# Side-chain changes in a minibinder against an Ig-like domain-containing protein

The target is an Ig-like domain-containing protein.

Target sequence: MMQQDQDPRFALIEISAQSWAIHDLHYPDGDHRRVVCRIYADTPADVEVLWLRDLPLALRYPAVDDVLESVRQFQNASRATRPIPIPHRPPPSVRRREGR

Starting binder sequence: HNYYSRGEVEEMLRRIQQAIRDYKALASRYRVTDEEPLEVLASMADVVHELKKGIRRSETDEVYLEPSVIHNFYLSMERASEIARRRRRAARRQ

The two are predicted to dock like this:
């Protein structure tokens, strides 16, 4: 597991033979924000993710390490980009839009 | 004995997912930082998984759930509610 040390912010924690969690080490023990997700291996084909942090990521992955990589990639992309501004289209300012 | 309608299980799922959201909001507002909140959150997550698994494995409108899933559903939600009430009372006295 050499690659787990490339981004020390997130740790993959084995809970049992069939379940894991991803922790965000930015938060201390006991802070609910520390737990990013729970991961469950119901079948040998894939794992299911229950996101405890609201991330726009997939709910199923081929393997546990793919979940960790997805979290790391999302975090890096979020830090590298500003929030996308809502496209500024001037609305028809006098139009009634409540009944659409 | 241990069969529930899909609608009942979907309602249980909605309730515990809302309880998770409410619990996280409480923890952020009152700065809950001990291990008890993390354990309660984890137990609710495990129940969510088991309810979803029951739904996925059902080939009919009836869903089988192990008795422990039902027990843990009520236990984890009661624990979350009790902790929330204690934390709110403690915060007001501070």

Every structure and binding outcome described here is computed rather than measured.

## 1. p.Val48Gly

Val48, in the binder's second helix, rests against target Leu50. With glycine in its place, the design ranks far lower, and the starting sequence remains the working design. The variant cannot be placed reliably on the target. Glycine removes a hydrophobic contact and also tends to loosen helices, and either effect could contribute.

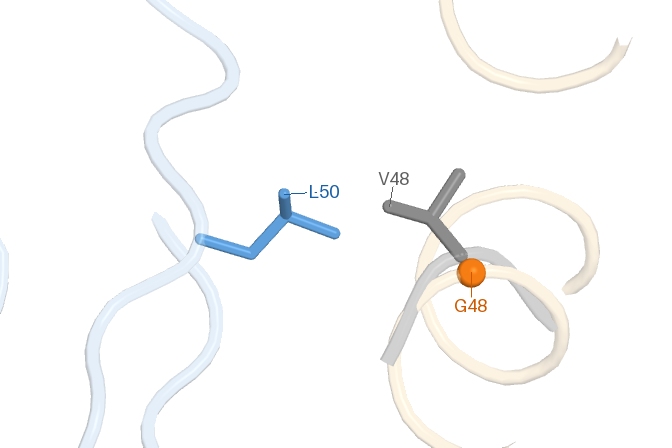
The p.Val48Gly change beside target Leu50, with the old side chain in gray, the new residue in orange and the target in blue. Only one of the repeated predictions is pictured each time, with dashes for its possible hydrogen bonds; a bond that most other predictions lack is treated as absent in the text.

## 2. p.Ala42Gly

Binder Ala42, in the same helix, only grazes target Arg38. Changing it to glycine greatly improves predicted binding, and this becomes the working design. The Gly42 backbone hydrogen-bonds to target Arg38, binder Pro37 meets target Gly30 and His32, and binder Leu38 moves from target His32 to Arg34. Losing the methyl group may let the helix settle closer to the target strand.

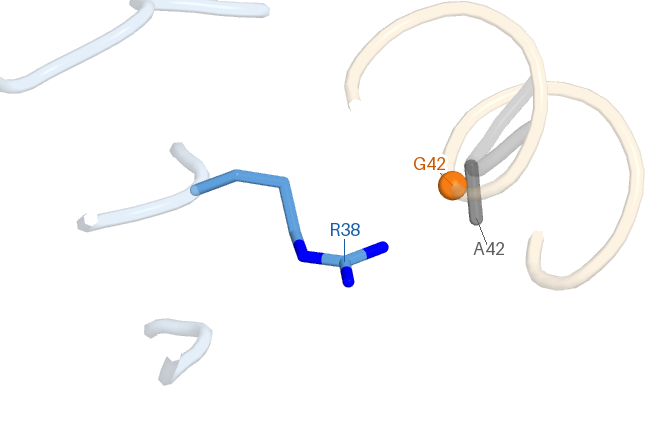
The p.Ala42Gly change beside target Arg38.

## 3. p.Asp34Gly

Glycine replaces Asp34, a binder loop residue in marginal contact with target Asp29 and Gly30. Predicted binding is essentially unchanged, so aspartate stays. Gly34 forms a hydrogen bond with target Gly30, backbone to backbone, and binder His49 switches its hydrogen bond from target Asp42 to Glu48. Binder Pro37 and Leu38 lose target Gly30 and Arg34, respectively, so gains and losses may cancel.

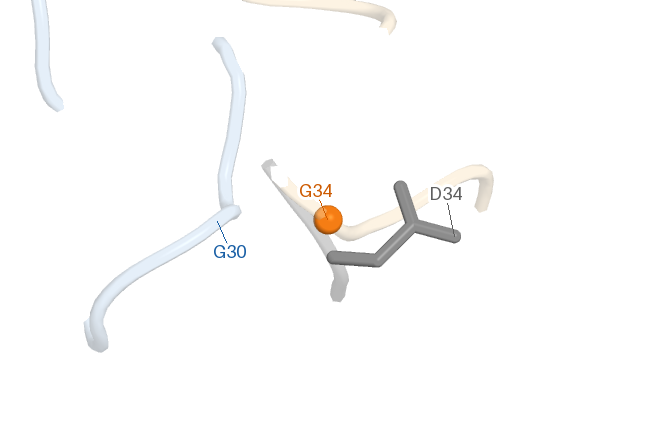
The p.Asp34Gly change beside target Gly30.

## 4. p.Ala27Leu

Ala27, in the binder's first helix, lies against target His32 and is changed to leucine. The design ranks higher, and Leu27 is carried forward. It keeps the His32 contact, while binder Lys24 gains a backbone hydrogen bond with that histidine. Binder Leu38 leaves target Arg34 and takes over Gly30 and His32 from binder Pro37. The larger nonpolar side chain probably covers the histidine ring more fully.

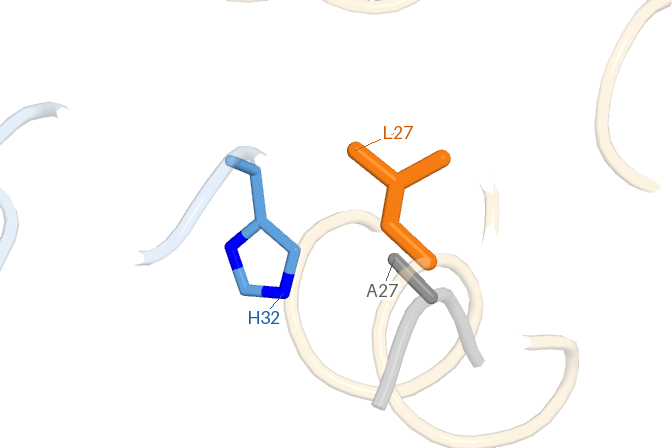
The p.Ala27Leu change beside target His32.

## 5. p.Ile20Trp

Tryptophan replaces binder Ile20, a first-helix residue that just reaches target Leu52. Predicted binding is weaker, and the working design keeps isoleucine. Trp20 lies against target Leu50 and Leu52, binder Leu41 also meets Leu52, and binder Lys52 forms a salt bridge with target Glu48. However, binder Lys24 loses its hold on target His32. The bulky ring may gain its contacts at the expense of the fit nearby.

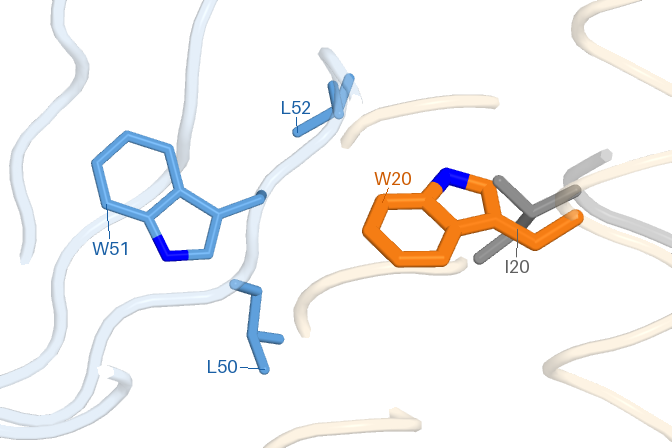
The p.Ile20Trp change with target Leu50, Trp51 and Leu52.

## 6. p.His49Leu

His49, in the binder's second helix, sits against target Tyr40 and hydrogen-bonds to target Glu48. Leucine here sharply reduces predicted binding and is not kept. No dependable bound arrangement emerges. Leucine offers nonpolar surface but cannot donate a side-chain hydrogen bond, which suggests that the site needs histidine's polarity, its flat ring, or both.

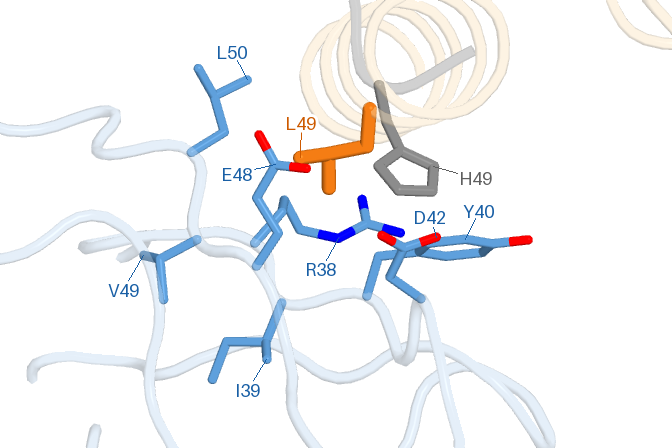
The p.His49Leu change among target residues including Tyr40, Asp42 and Glu48.

## 7. p.Leu38Gly

Binder Leu38, early in the second helix, covers target Gly30 and His32. When it becomes glycine, the design ranks far lower, so leucine is retained. Gly38 makes no lasting contact with the target, and the backbone hydrogen bond between binder Lys24 and target His32 disappears. The leucine probably secures this end of the interface and helps keep the first helix in position.

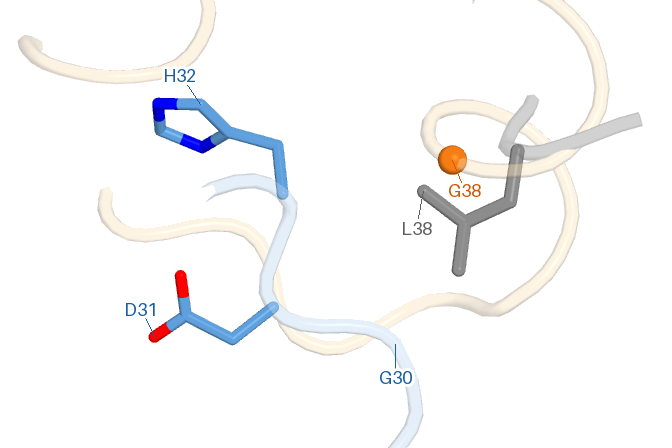
The p.Leu38Gly change with target Gly30, Asp31 and His32.

## 8. p.Lys24Leu

Binder Lys24, in the first helix, touches target His32, shares a backbone hydrogen bond with it, and hydrogen-bonds to the backbone of target Leu52. Changing it to leucine leaves predicted binding about the same, and the change is not adopted. Leu24 only skims both partners, but binder Asp34 gains a main-chain hydrogen bond with target Gly30, and binder Leu41 meets target Leu52. The lysine's contacts may be worth little, or these gains may compensate.

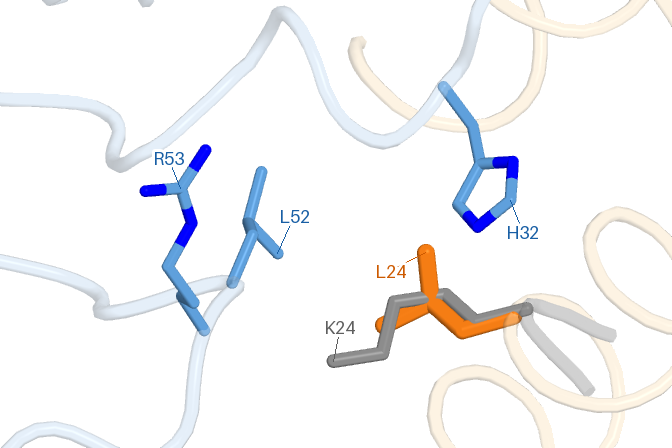
The p.Lys24Leu change with target His32, Leu52 and Arg53.

## 9. p.Ile55Leu

Leucine replaces Ile55, a residue of the binder's second helix with no persistent target contact. Predicted binding is effectively unchanged, and Ile55 remains. Leu55 does not engage the target either, so a swap between similar side chains presumably matters little here.

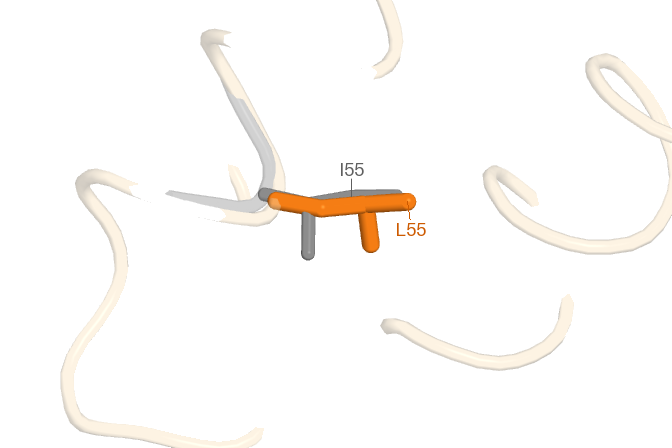
The p.Ile55Leu change, with no target residue near enough to be drawn.

## 10. p.Ala45Leu

Ala45, in the binder's second helix, shares a backbone hydrogen bond with target Tyr40. With leucine here, predicted binding is stronger, and the change joins the working design. Leu45 preserves that bond and nestles against target Arg38, Leu50 and Leu52. Binder Lys24 and Leu41 also close onto target Leu52, and binder Lys52 onto target Leu50, although Lys24 loses its backbone hydrogen bond with target His32. Leucine probably fills space that alanine leaves open between the target's leucines and the aliphatic stem of its arginine.

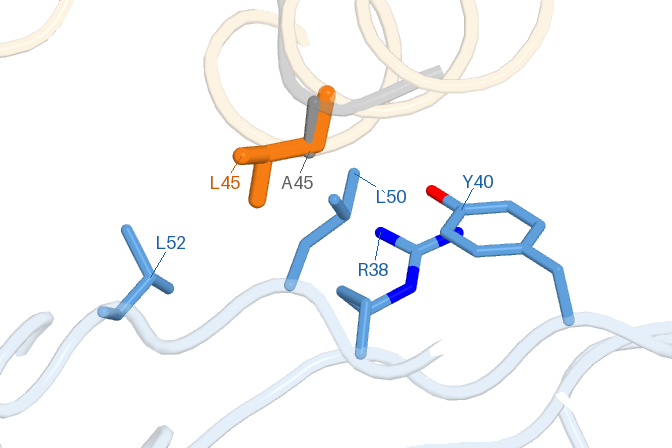
The p.Ala45Leu change with target Arg38, Tyr40, Leu50 and Leu52.

## 11. p.His49Lys

Binder His49, which now contacts target Tyr40, Asp42 and Glu48 and hydrogen-bonds to the last, is changed to lysine. The design ranks far lower, and histidine stays. The modelled complex is too uncertain to assign new contacts. A positive charge might seem suited to these acidic neighbours, but the results for lysine and leucine together suggest a need for a compact ring that both packs and hydrogen-bonds.

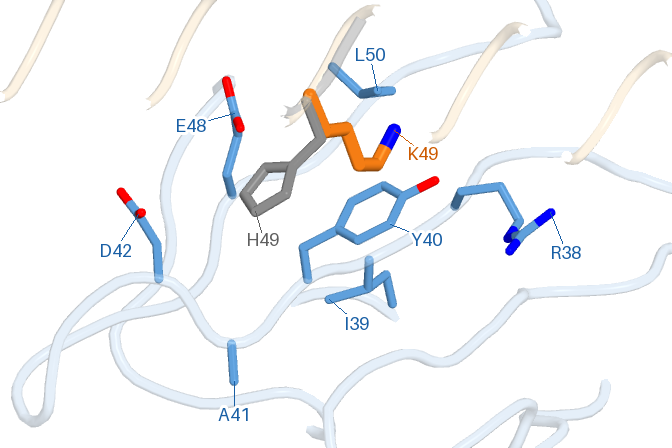
The p.His49Lys variant laid onto the earlier design's pose, with target residues including Tyr40, Asp42 and Glu48.

## 12. p.Gly42Tyr

Tyrosine replaces binder Gly42, which in the current working design only brushes target Arg38 and Tyr40. Predicted binding is reduced, so glycine is kept. Tyr42 hydrogen-bonds to target His23 and leans on target Val35 and Arg38, while binder Leu38 loses target Asp31. Since glycine outranks both alanine and tyrosine, room for close approach may matter more here than added contacts.

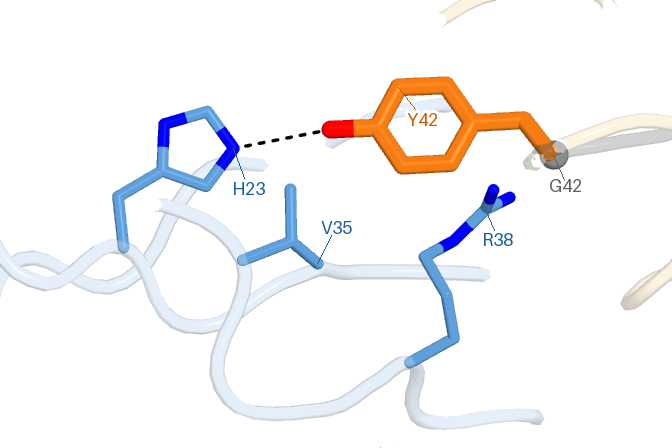
The p.Gly42Tyr change with target His23, Val35 and Arg38.

## 13. p.Lys52Arg

Lys52, in the binder's second helix, lies along target Leu50 and is changed to arginine. The design ranks about level with the working design, which keeps lysine. Arg52 forms a salt bridge with target Glu48 in place of the Leu50 contact, apparently an exchange of similar value.

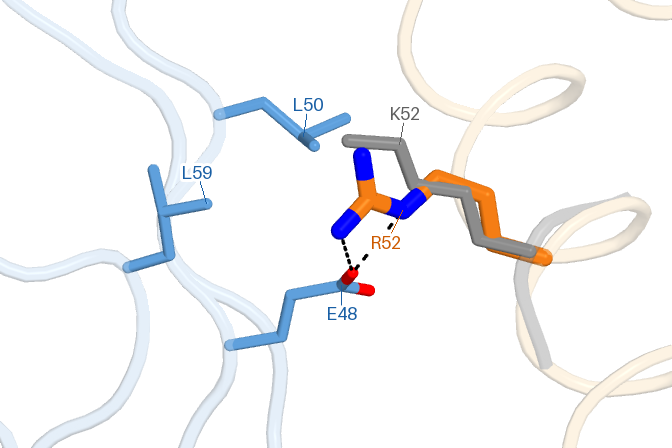
The p.Lys52Arg change with target Glu48, Leu50 and Leu59.

## 14. p.Thr33Tyr

Binder loop residue Thr33 makes only glancing contact with target Asp29, Gly30 and Asp31. Tyrosine here leaves predicted binding much the same and is not carried forward. Tyr33 rests on target Gly30 and Asp31, and binder Lys24 regains its backbone hydrogen bond with target His32. Binder Leu38 loses Asp31, so the ring may partly take over surface that is already covered.

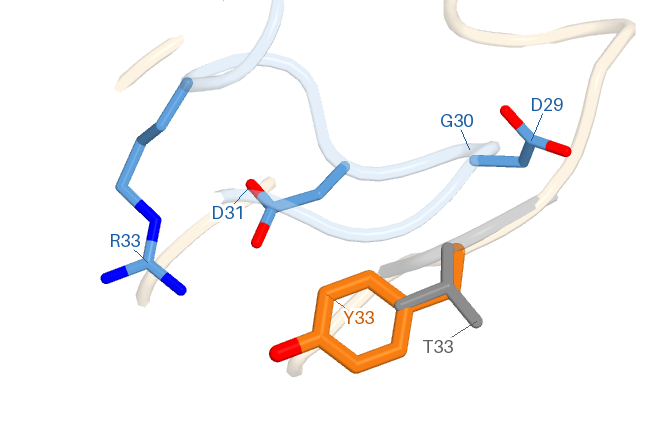
The p.Thr33Tyr change with target Asp29, Gly30, Asp31 and Arg33.

## 15. p.Gly7Glu

Gly7, in the binder's first helix, has no regular partner on the target and is changed to glutamate. Predicted binding is practically unchanged, and the working design stands. Glu7 also stays clear of the target. Glutamate generally suits a helix better than glycine, but any such benefit seems too small to register.

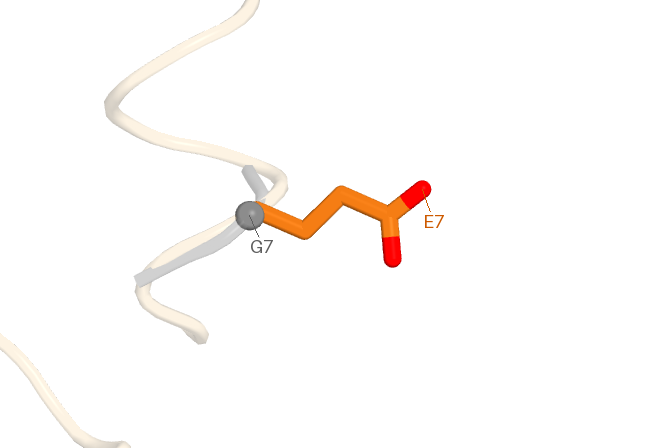
The p.Gly7Glu change, with no target residue close enough to appear.

## 16. p.Asp46Tyr

Asp46, in the binder's second helix, forms a salt bridge with target Arg38 and hydrogen bonds, including a backbone one, with target Tyr40. With tyrosine in its place, predicted binding is much weaker, and aspartate is retained. The binder docks differently, and Tyr46 finds no stable partner. Losing the negative charge and adding a bulky ring probably both disturb this polar site.

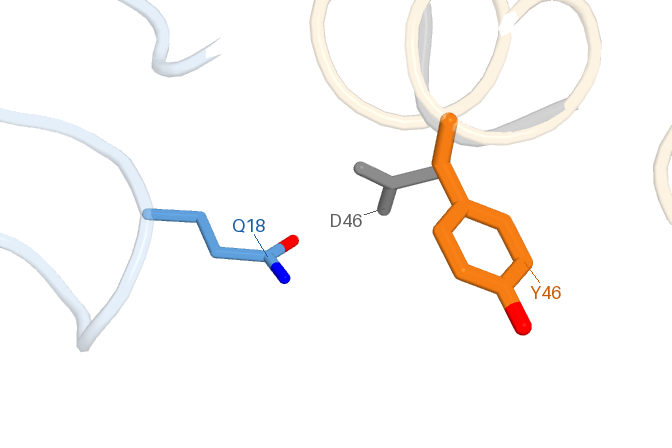
The p.Asp46Tyr change with target Gln18, the old binder being laid onto the new pose.

## The final design and what the target wants

The best design carries p.Ala27Leu, p.Ala42Gly and p.Ala45Leu. It ranks far higher than the start, and its interface is predicted with confidence.

Final binder sequence: HNYYSRGEVEEMLRRIQQAIRDYKALLSRYRVTDEEPLEVLGSMLDVVHELKKGIRRSETDEVYLEPSVIHNFYLSMERASEIARRRRRAARRQ

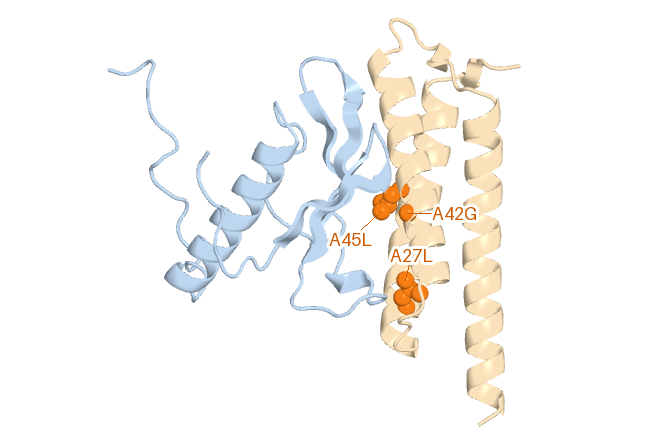
The whole final complex, with the target in pale blue, the binder in pale orange and the side chains that differ from the start as orange spheres.

The predictions favor a binder whose second helix lies closely along the target's strands. Its polar core is Asp46, a short acidic side chain facing target Arg38 and Tyr40, and His49, a hydrogen-bonding ring among target Tyr40, Asp42 and Glu48. Binder Arg56 adds salt bridges to target Asp42 and Glu48, although it sits near the like-charged target Arg60 and its contribution is untested.

Around this core, the predictions favor medium-sized aliphatic side chains: binder Leu45 against target Arg38, Leu50 and Leu52, binder Val48 against target Leu50, and binder Leu27 and Leu38 around target His32. Glycine is the best residue tried at binder position 42, whereas the changes tried at 7, 24, 33, 34, 52 and 55 make little difference.

The predictions disfavor glycine at binder positions 38 and 48, leucine or lysine at 49, tryptophan at 20, and tyrosine at 42 or 46. The aromatic changes at 20 and 42 gain contacts yet rank lower, which suggests that added bulk helps only where it preserves the surrounding fit.